Minibinder variants against DNA polymerase III PolC-type from Eubacteriales

Target sequence, possibly one domain of the polymerase: MYKKGDFHIHSTFSDGGHNPKEIVMLSKKRNVDIIALTDHNNTDGIDEAISSGKQLGIKVIPGVELSTRYNDSRVHVLGYFKDDSYKNELLIEILRNVKRHKISSIKRLLGKSINFESKKDVLSVETGIEILKFFGATVILAHPVLLTKNHFQEIVKLNFDGLEAKYFSNTDEDTEYFLEVARNRNWIYTAGSDFHSCSEPFRAHGMIGDIFLNEQEILNFLVQGNLLHV

Starting binder, 90 residues: MSKADREAVELYIKIALLLLEENDELDEMLAAGGGGEYDRRRARFREILDETIEFAYDEYVNHPNREVKKAAMRLVHTAEDIYYEMFGRR

Predicted starting complex, target first:
Amino acid sequence: MYKKGDFHIHSTFSDGGHNPKEIVMLSKKRNVDIIALTDHNNTDGIDEAISSGKQLGIKVIPGVELSTRYNDSRVHVLGYFKDDSYKNELLIEILRNVKRHKISSIKRLLGKSINFESKKDVLSVETGIEILKFFGATVILAHPVLLTKNHFQEIVKLNFDGLEAKYFSNTDEDTEYFLEVARNRNWIYTAGSDFHSCSEPFRAHGMIGDIFLNEQEILNFLVQGNLLHV
Amino acid sequence: MSKADREAVELYIKIALLLLEENDELDEMLAAGGGGEYDRRRARFREILDETIEFAYDEYVNHPNREVKKAAMRLVHTAEDIYYEMFGRR
Repeated sequence: MYKKGDFHIHSTFSDGGHNPKEIVMLSKKRNVDIIALTDHNNTDGIDEAISSGKQLGIKVIPGVELSTRYNDSRVHVLGYFKDDSYKNELLIEILRNVKRHKISSIKRLLGKSINFESKKDVLSVETGIEILKFFGATVILAHPVLLTKNHFQEIVKLNFDGLEAKYFSNTDEDTEYFLEVARNRNWIYTAGSDFHSCSEPFRAHGMIGDIFLNEQEILNFLVQGNLLHV
Repeated sequence: MSKADREAVELYIKIALLLLEENDELDEMLAAGGGGEYDRRRARFREILDETIEFAYDEYVNHPNREVKKAAMRLVHTAEDIYYEMFGRR
């Protein structure tokens, strides 16, 4: 059974400093036995992470961190995939268009299949949730501590499956608050370091395993997220 | 929280909005064909993003007030996302 899990990690497939194999090796050295790779608007590193994980005894959950906006606030939305949907060619094309600010192309690809709302240049949080759910992902609000209180109160009403209640820059009070929000809403919660690099010049992110789900929390996340068979 | 701390939080939020506005304007200029002015503003924006990340990170690490630290971290994340989208990994 898994003892220590970190579900918010970036690789060189987005803005992280380490390739997926290096991330798995680092996870092993730091005694983290389950991770998710959640690159910005990109799933291309996941197969390498999974393959390396099998070799080193590290479980890798497929993930993504989707870029969205609520009004003028940046909001990240985490998706965790239950199967090989992270390889779906339509999803990959959609993620490419999010990355390139081509929202009209996303509407053309999916506008008949989901409730599509977008601002001119950026993807709305509501539509970001719908996209991830269309591909069967479990949808988590990333690092809610970074939202203003007013925006959090509105965003928490949206159709998320849960939130990242444990985050490297949280105080204990922040974590307790978000755990209570999850409890009251019967939501899933995750933990994430938001790891980018061991050699970041400004060290604005955590190291893998600095914040983690313990054994029972991992089991709860996997069961409630329908991720046990991944 | 002191008046100075509230003003710092408001400033960092405003800086983040200005970065997003400049990013949007540069996207519009590129869509219109780019050009010399686009090239000059884009190059200057790269420098501004680097400087903002370094400044905001220093505020996050060193500032004693929790709300100022949070605003600084939001600013770091905003500037990093824009930088990555436009210029790739730092």

The site consisted largely of target loops. The binder's third helix ran from target D174, V145 and L146 past F202 and H205 to D15 and H101, while its first helix met target D72 and H101 and its second met target R203 and A204. All structures and outcomes here were computed, so each change in binding is a prediction and not a measurement. Each step was compared with the baseline, the best design up to that point.

Step 1 was D27S/H77T. Binder D27 had hydrogen-bonded to target H101, and binder H77 had rested against target L146. Predicted binding was far weaker, and the pair was dropped. The variant could not be placed reliably on the target, and neither mutation could be blamed alone.

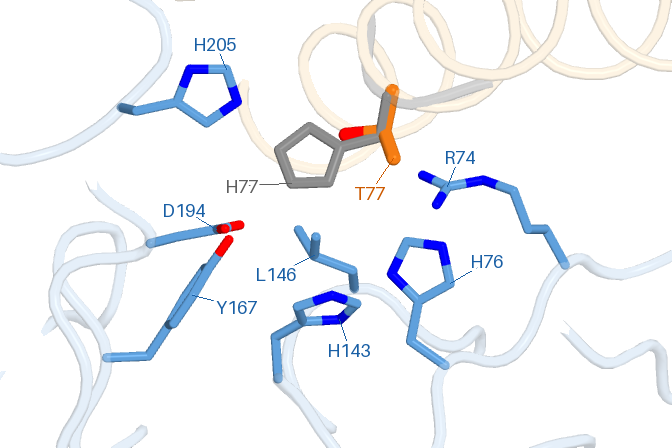
H77T overlaid on the earlier pose, with the old side chain gray, the new one orange and target residues, including H143, L146 and H205, blue. Only one of the repeated predictions is pictured each time, with dashes for its possible hydrogen bonds; some don't hold up in repeat predictions, and the text doesn't count them.

Step 2, E80K, reversed a charge in helix 3, where the glutamate had touched target F202 and hydrogen-bonded to H205. Computed binding went up sharply, and E80K entered the baseline. The lysine formed a salt bridge with target E200, and binder Y57 gained a hydrogen bond to target H205. A positive charge probably suited the neighborhood of E200 better than a negative one.

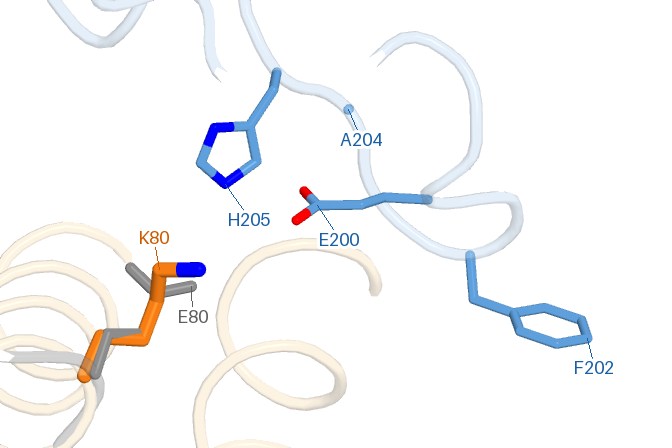
E80K with target E200, F202, A204 and H205.

Step 3 made R89M in the binder's tail, whose arginine had contacted target T12, S14 and D15 and hydrogen-bonded to the T12 backbone. The mutation was predicted to be deleterious and was not kept. Methionine retained only the contact with D15, so the loss of polar interactions may have mattered in this baseline.

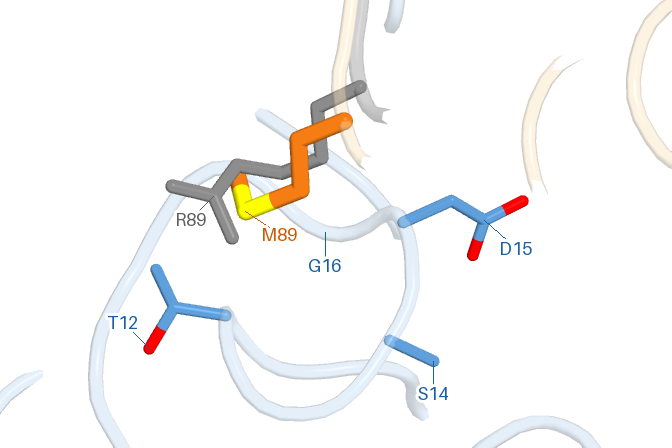
R89M beside target T12, S14, D15 and G16.

Step 4 was R74L/R89N. Binder R74 had hydrogen-bonded to the backbone of target L146, and binder R89 to that of target T12. The pair was inferior by the score and was set aside. The leucine only grazed the target's own R74, while the asparagine bonded to the backbone of target S14 and G16. Those new bonds apparently did not offset the loss of both arginines.

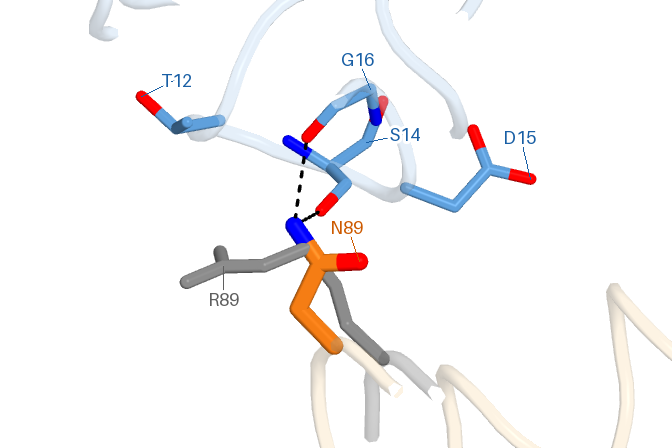
R89N with target T12, S14, D15 and G16.

Step 5, L20N, replaced a helix 1 leucine that had lain against target R74. Predicted binding was stronger, and the mutation was carried forward. The asparagine touched target R69 and R74 and hydrogen-bonded to both R74 and the D72 backbone. An amide probably fitted this polar patch better because it could make bonds that a hydrocarbon side chain could not.

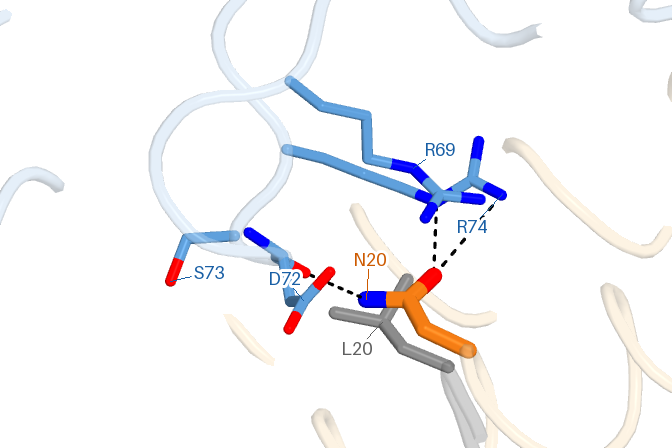
L20N among target R69, D72, S73 and R74.

Step 6, E85Q, neutralized a helix 3 glutamate that had formed a salt bridge with target R74 and a hydrogen bond with H101. Computed binding went down, so the glutamate stayed. Glutamine still touched H101 but made neither bond. Since the two side chains are similar in size, the charge was the likely difference.

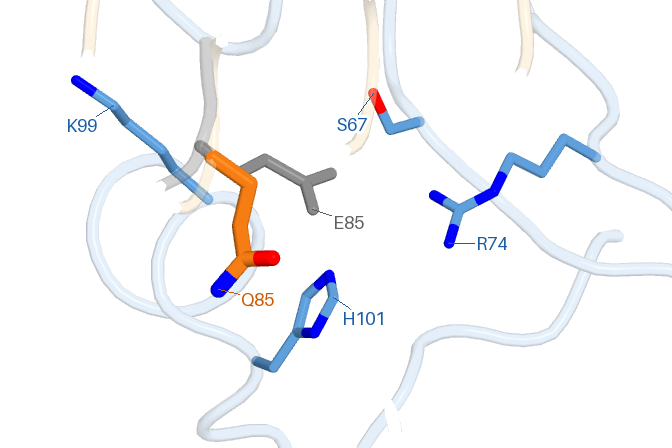
E85Q with target R74, K99 and H101.

Step 7 was D27F/M73L. Binder D27 had hydrogen-bonded to target H101, and M73, in binder helix 3, had contacted target L146 and F168. The variant was superior by the score and became the baseline. The phenylalanine lay against target R100 and H101, and the leucine against L146 and A204. Binder I13 also reached target T148, and binder I53 and E54 reached target F202. Broader packing was a plausible cause, though neither mutation was tested alone.

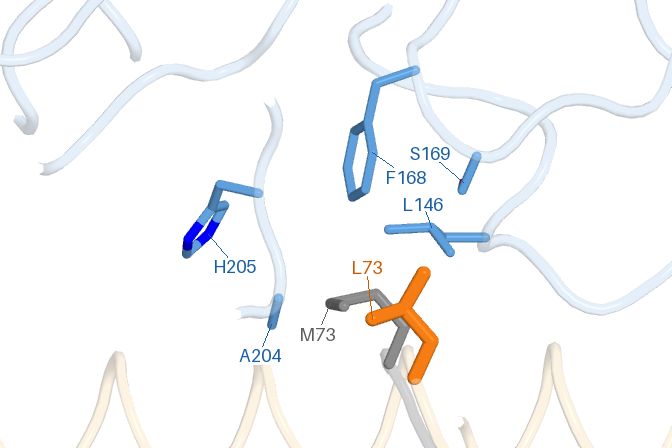
M73L with target L146, F168 and A204.

Step 8, R66E/R89I, replaced a helix 3 arginine touching target T171 and the tail arginine, by then bonded to the backbone of target T12 and S14. The pair was predicted to be neutral, and the baseline stood. The glutamate still met T171, and the isoleucine touched only target D15. The tail's hydrogen bonds seemed dispensable here, unless the two mutations offset each other.

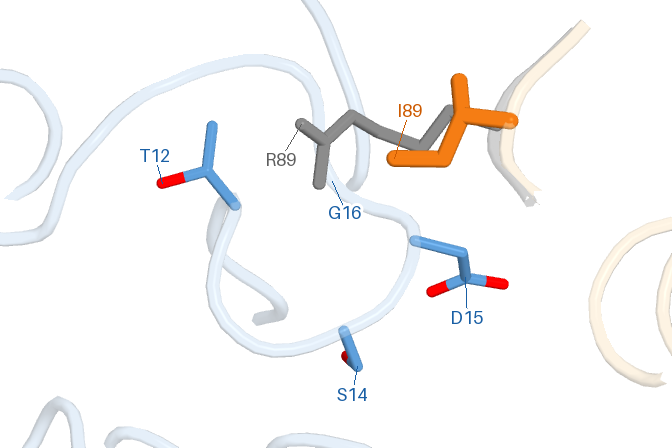
R89I next to target T12, S14, D15 and G16.

Step 9 was L17M/Y60F. In binder helix 1, L17 had rested on target D72, and in helix 2, Y60 had brushed target F168, S169 and R203. Predicted binding was about the same, and neither mutation was kept. Methionine made faint contact with D72, and phenylalanine with R203. These conservative changes probably involved too little of the interface to matter.

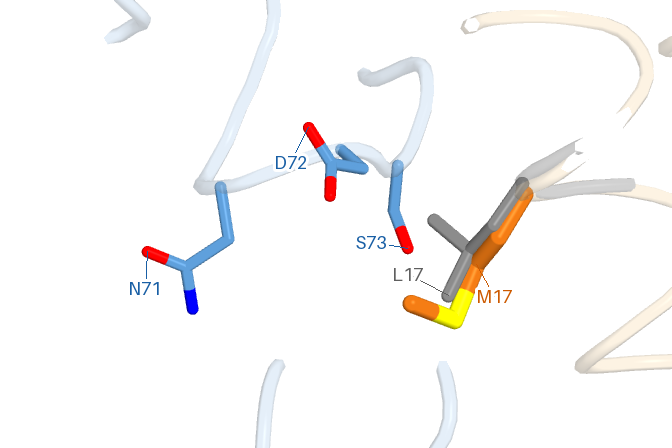
L17M with target N71, D72 and S73.

Step 10, R66T, shortened the binder side chain that had lain against target T171. Computed binding was essentially unchanged, and the arginine remained. Threonine scarcely reached T171, which suggested that this contact contributed little.

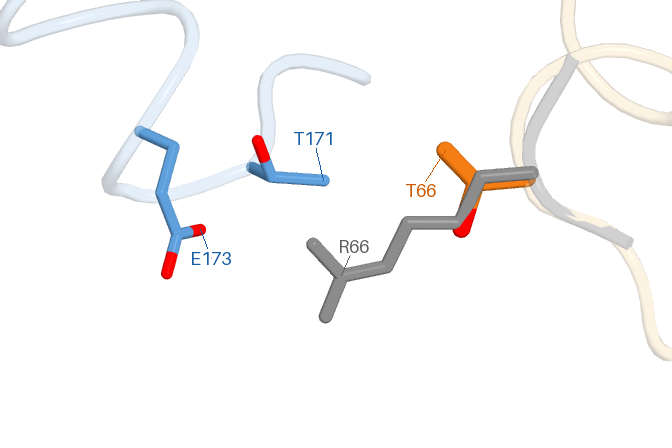
R66T near target T171 and E173.

Step 11, R89T, again removed the tail arginine that had bonded to the backbone of target T12 and S14. It was expected neither to help nor to hurt and was not adopted. Threonine only skimmed target S14 and D15. The contacts did not explain why this was tolerated when methionine, on an earlier baseline, was not.

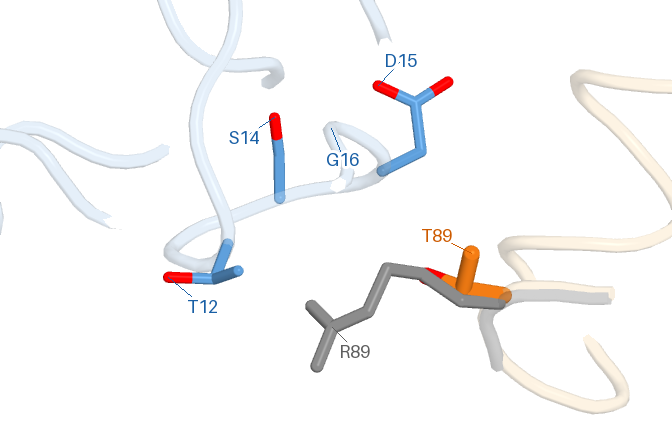
R89T alongside target T12, S14, D15 and G16.

Step 12, D24E, lengthened a helix 1 acid that had formed a salt bridge with target R69. Predicted binding was weaker, so the aspartate stayed. Glutamate bridged to both R69 and target K120, but binder I13, I53 and V76 lost their contacts with target T148, F202 and A204, respectively. The longer side chain may have shifted the binder, gaining a salt bridge at the expense of packing elsewhere.

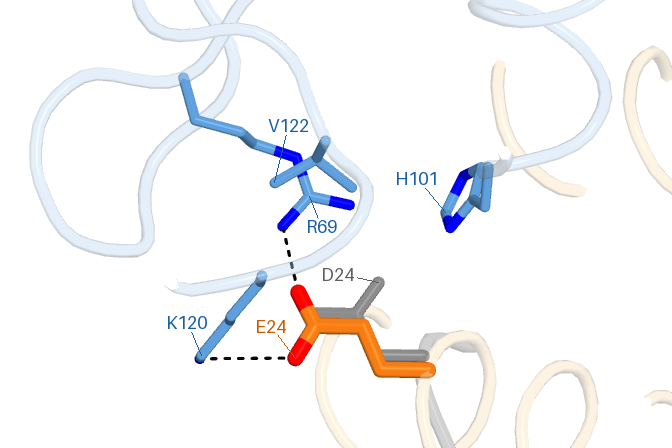
D24E with target R69, H101, K120 and V122.

Step 13, F27Q, replaced the binder ring that had lain against target R100 and H101. The variant was inferior by the score and was dropped. Glutamine touched only H101, and the contacts of binder I13, I53 and E54 gained in step 7 disappeared, although others formed. The ring probably supplied packing surface that a flexible amide lacked.

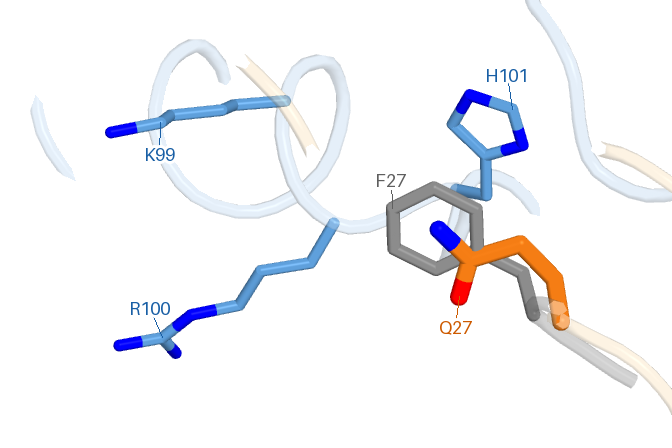
F27Q beside target K99, R100 and H101.

Step 14, K70E, reversed the charge of a helix 3 lysine that had touched target V145 and formed a salt bridge with D174. Computed binding went down steeply, and the lysine was retained. The glutamate sat close to D174, so attraction had probably turned into repulsion. Nearby, binder L73 lost its contact with target A204.

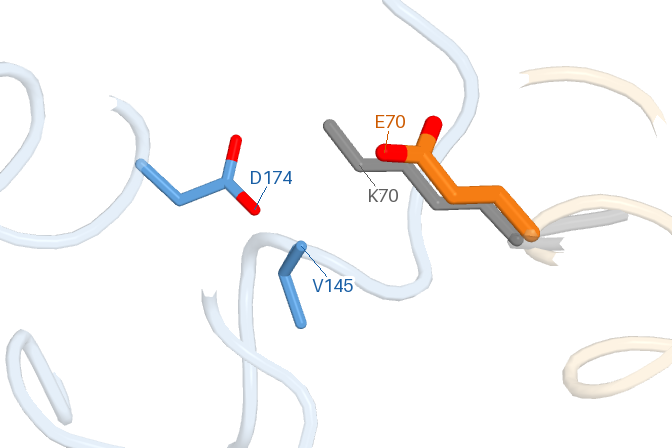
K70E with target V145 and D174.

Step 15, E85R, put a positive charge where the binder's glutamate had bonded to target R74 and H101. It was predicted to be strongly deleterious and was discarded. No reliable bound arrangement emerged. Repulsion from target R74 was a likely cause, consistent with the smaller penalty for merely removing the charge in step 6.

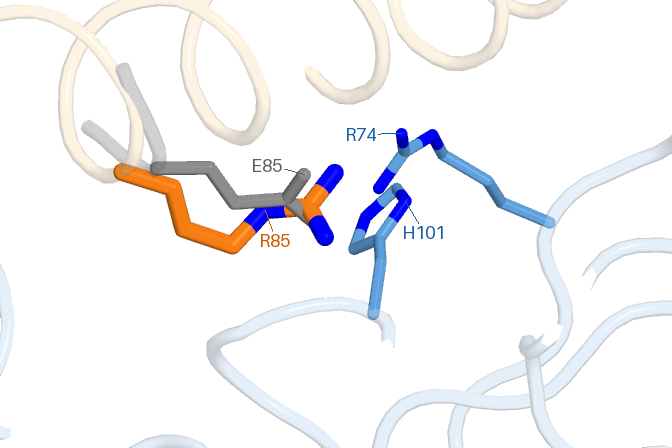
E85R overlaid on the earlier pose, with target R74 and H101.

Step 16, F27H, exchanged the binder phenylalanine resting on target R100 and H101 for a smaller, polar ring. The mutation was expected to hurt and was not kept. Histidine preserved both contacts and added a hydrogen bond to the R100 backbone, yet binder I13, I53 and E54 lost their contacts, as with glutamine. Phenylalanine may have seated the binder in a way that favored this distant packing.

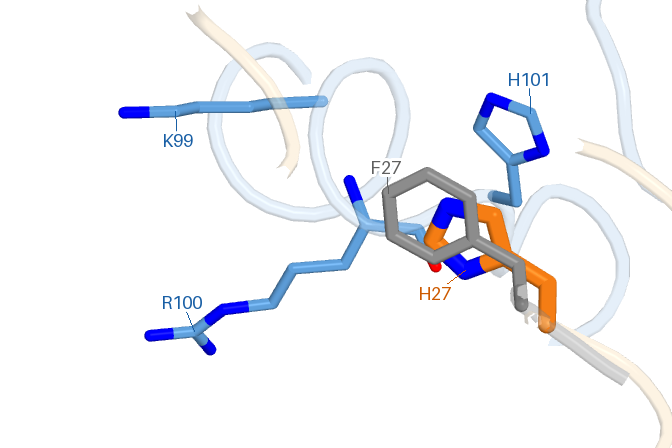
F27H with target K99, R100 and H101.

The best design overall carried L20N/D27F/M73L/E80K. Its predicted binding was far stronger than that of the start, and its interface was modelled with confidence.

Final binder: MSKADREAVELYIKIALLLNEENDELFEMLAAGGGGEYDRRRARFREILDETIEFAYDEYVNHPNREVKKAALRLVHTAKDIYYEMFGRR

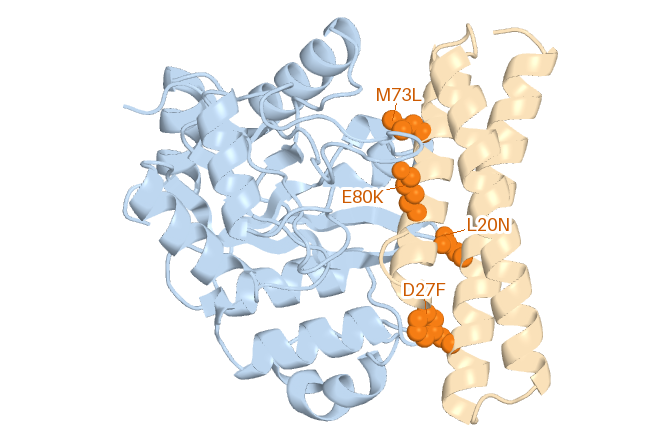
The whole final complex, with the target pale blue, the binder pale orange and the side chains that differ from the start as orange spheres.

The predictions favored matched charges along binder helix 3: lysine at 70 for target D174, lysine at 80 for target E200, and glutamate at 85 for target R74 and H101. In helix 1 they favored a hydrogen-bonding asparagine at 20, the shorter acid at 24, and phenylalanine over glutamine or histidine at 27. Binder L73 and H77 covered target L146 and A204, though their separate contributions were not established. Binder positions 17, 60 and 66 tolerated the changes tried, while position 89 gave mixed results, with nothing superior to arginine.

The changes to avoid, by these predictions, were above all charge reversal at binder K70 or E85 and the combination D27S/H77T. An added salt bridge or hydrogen bond was also not favored where it came with lost packing against target T148 and F202.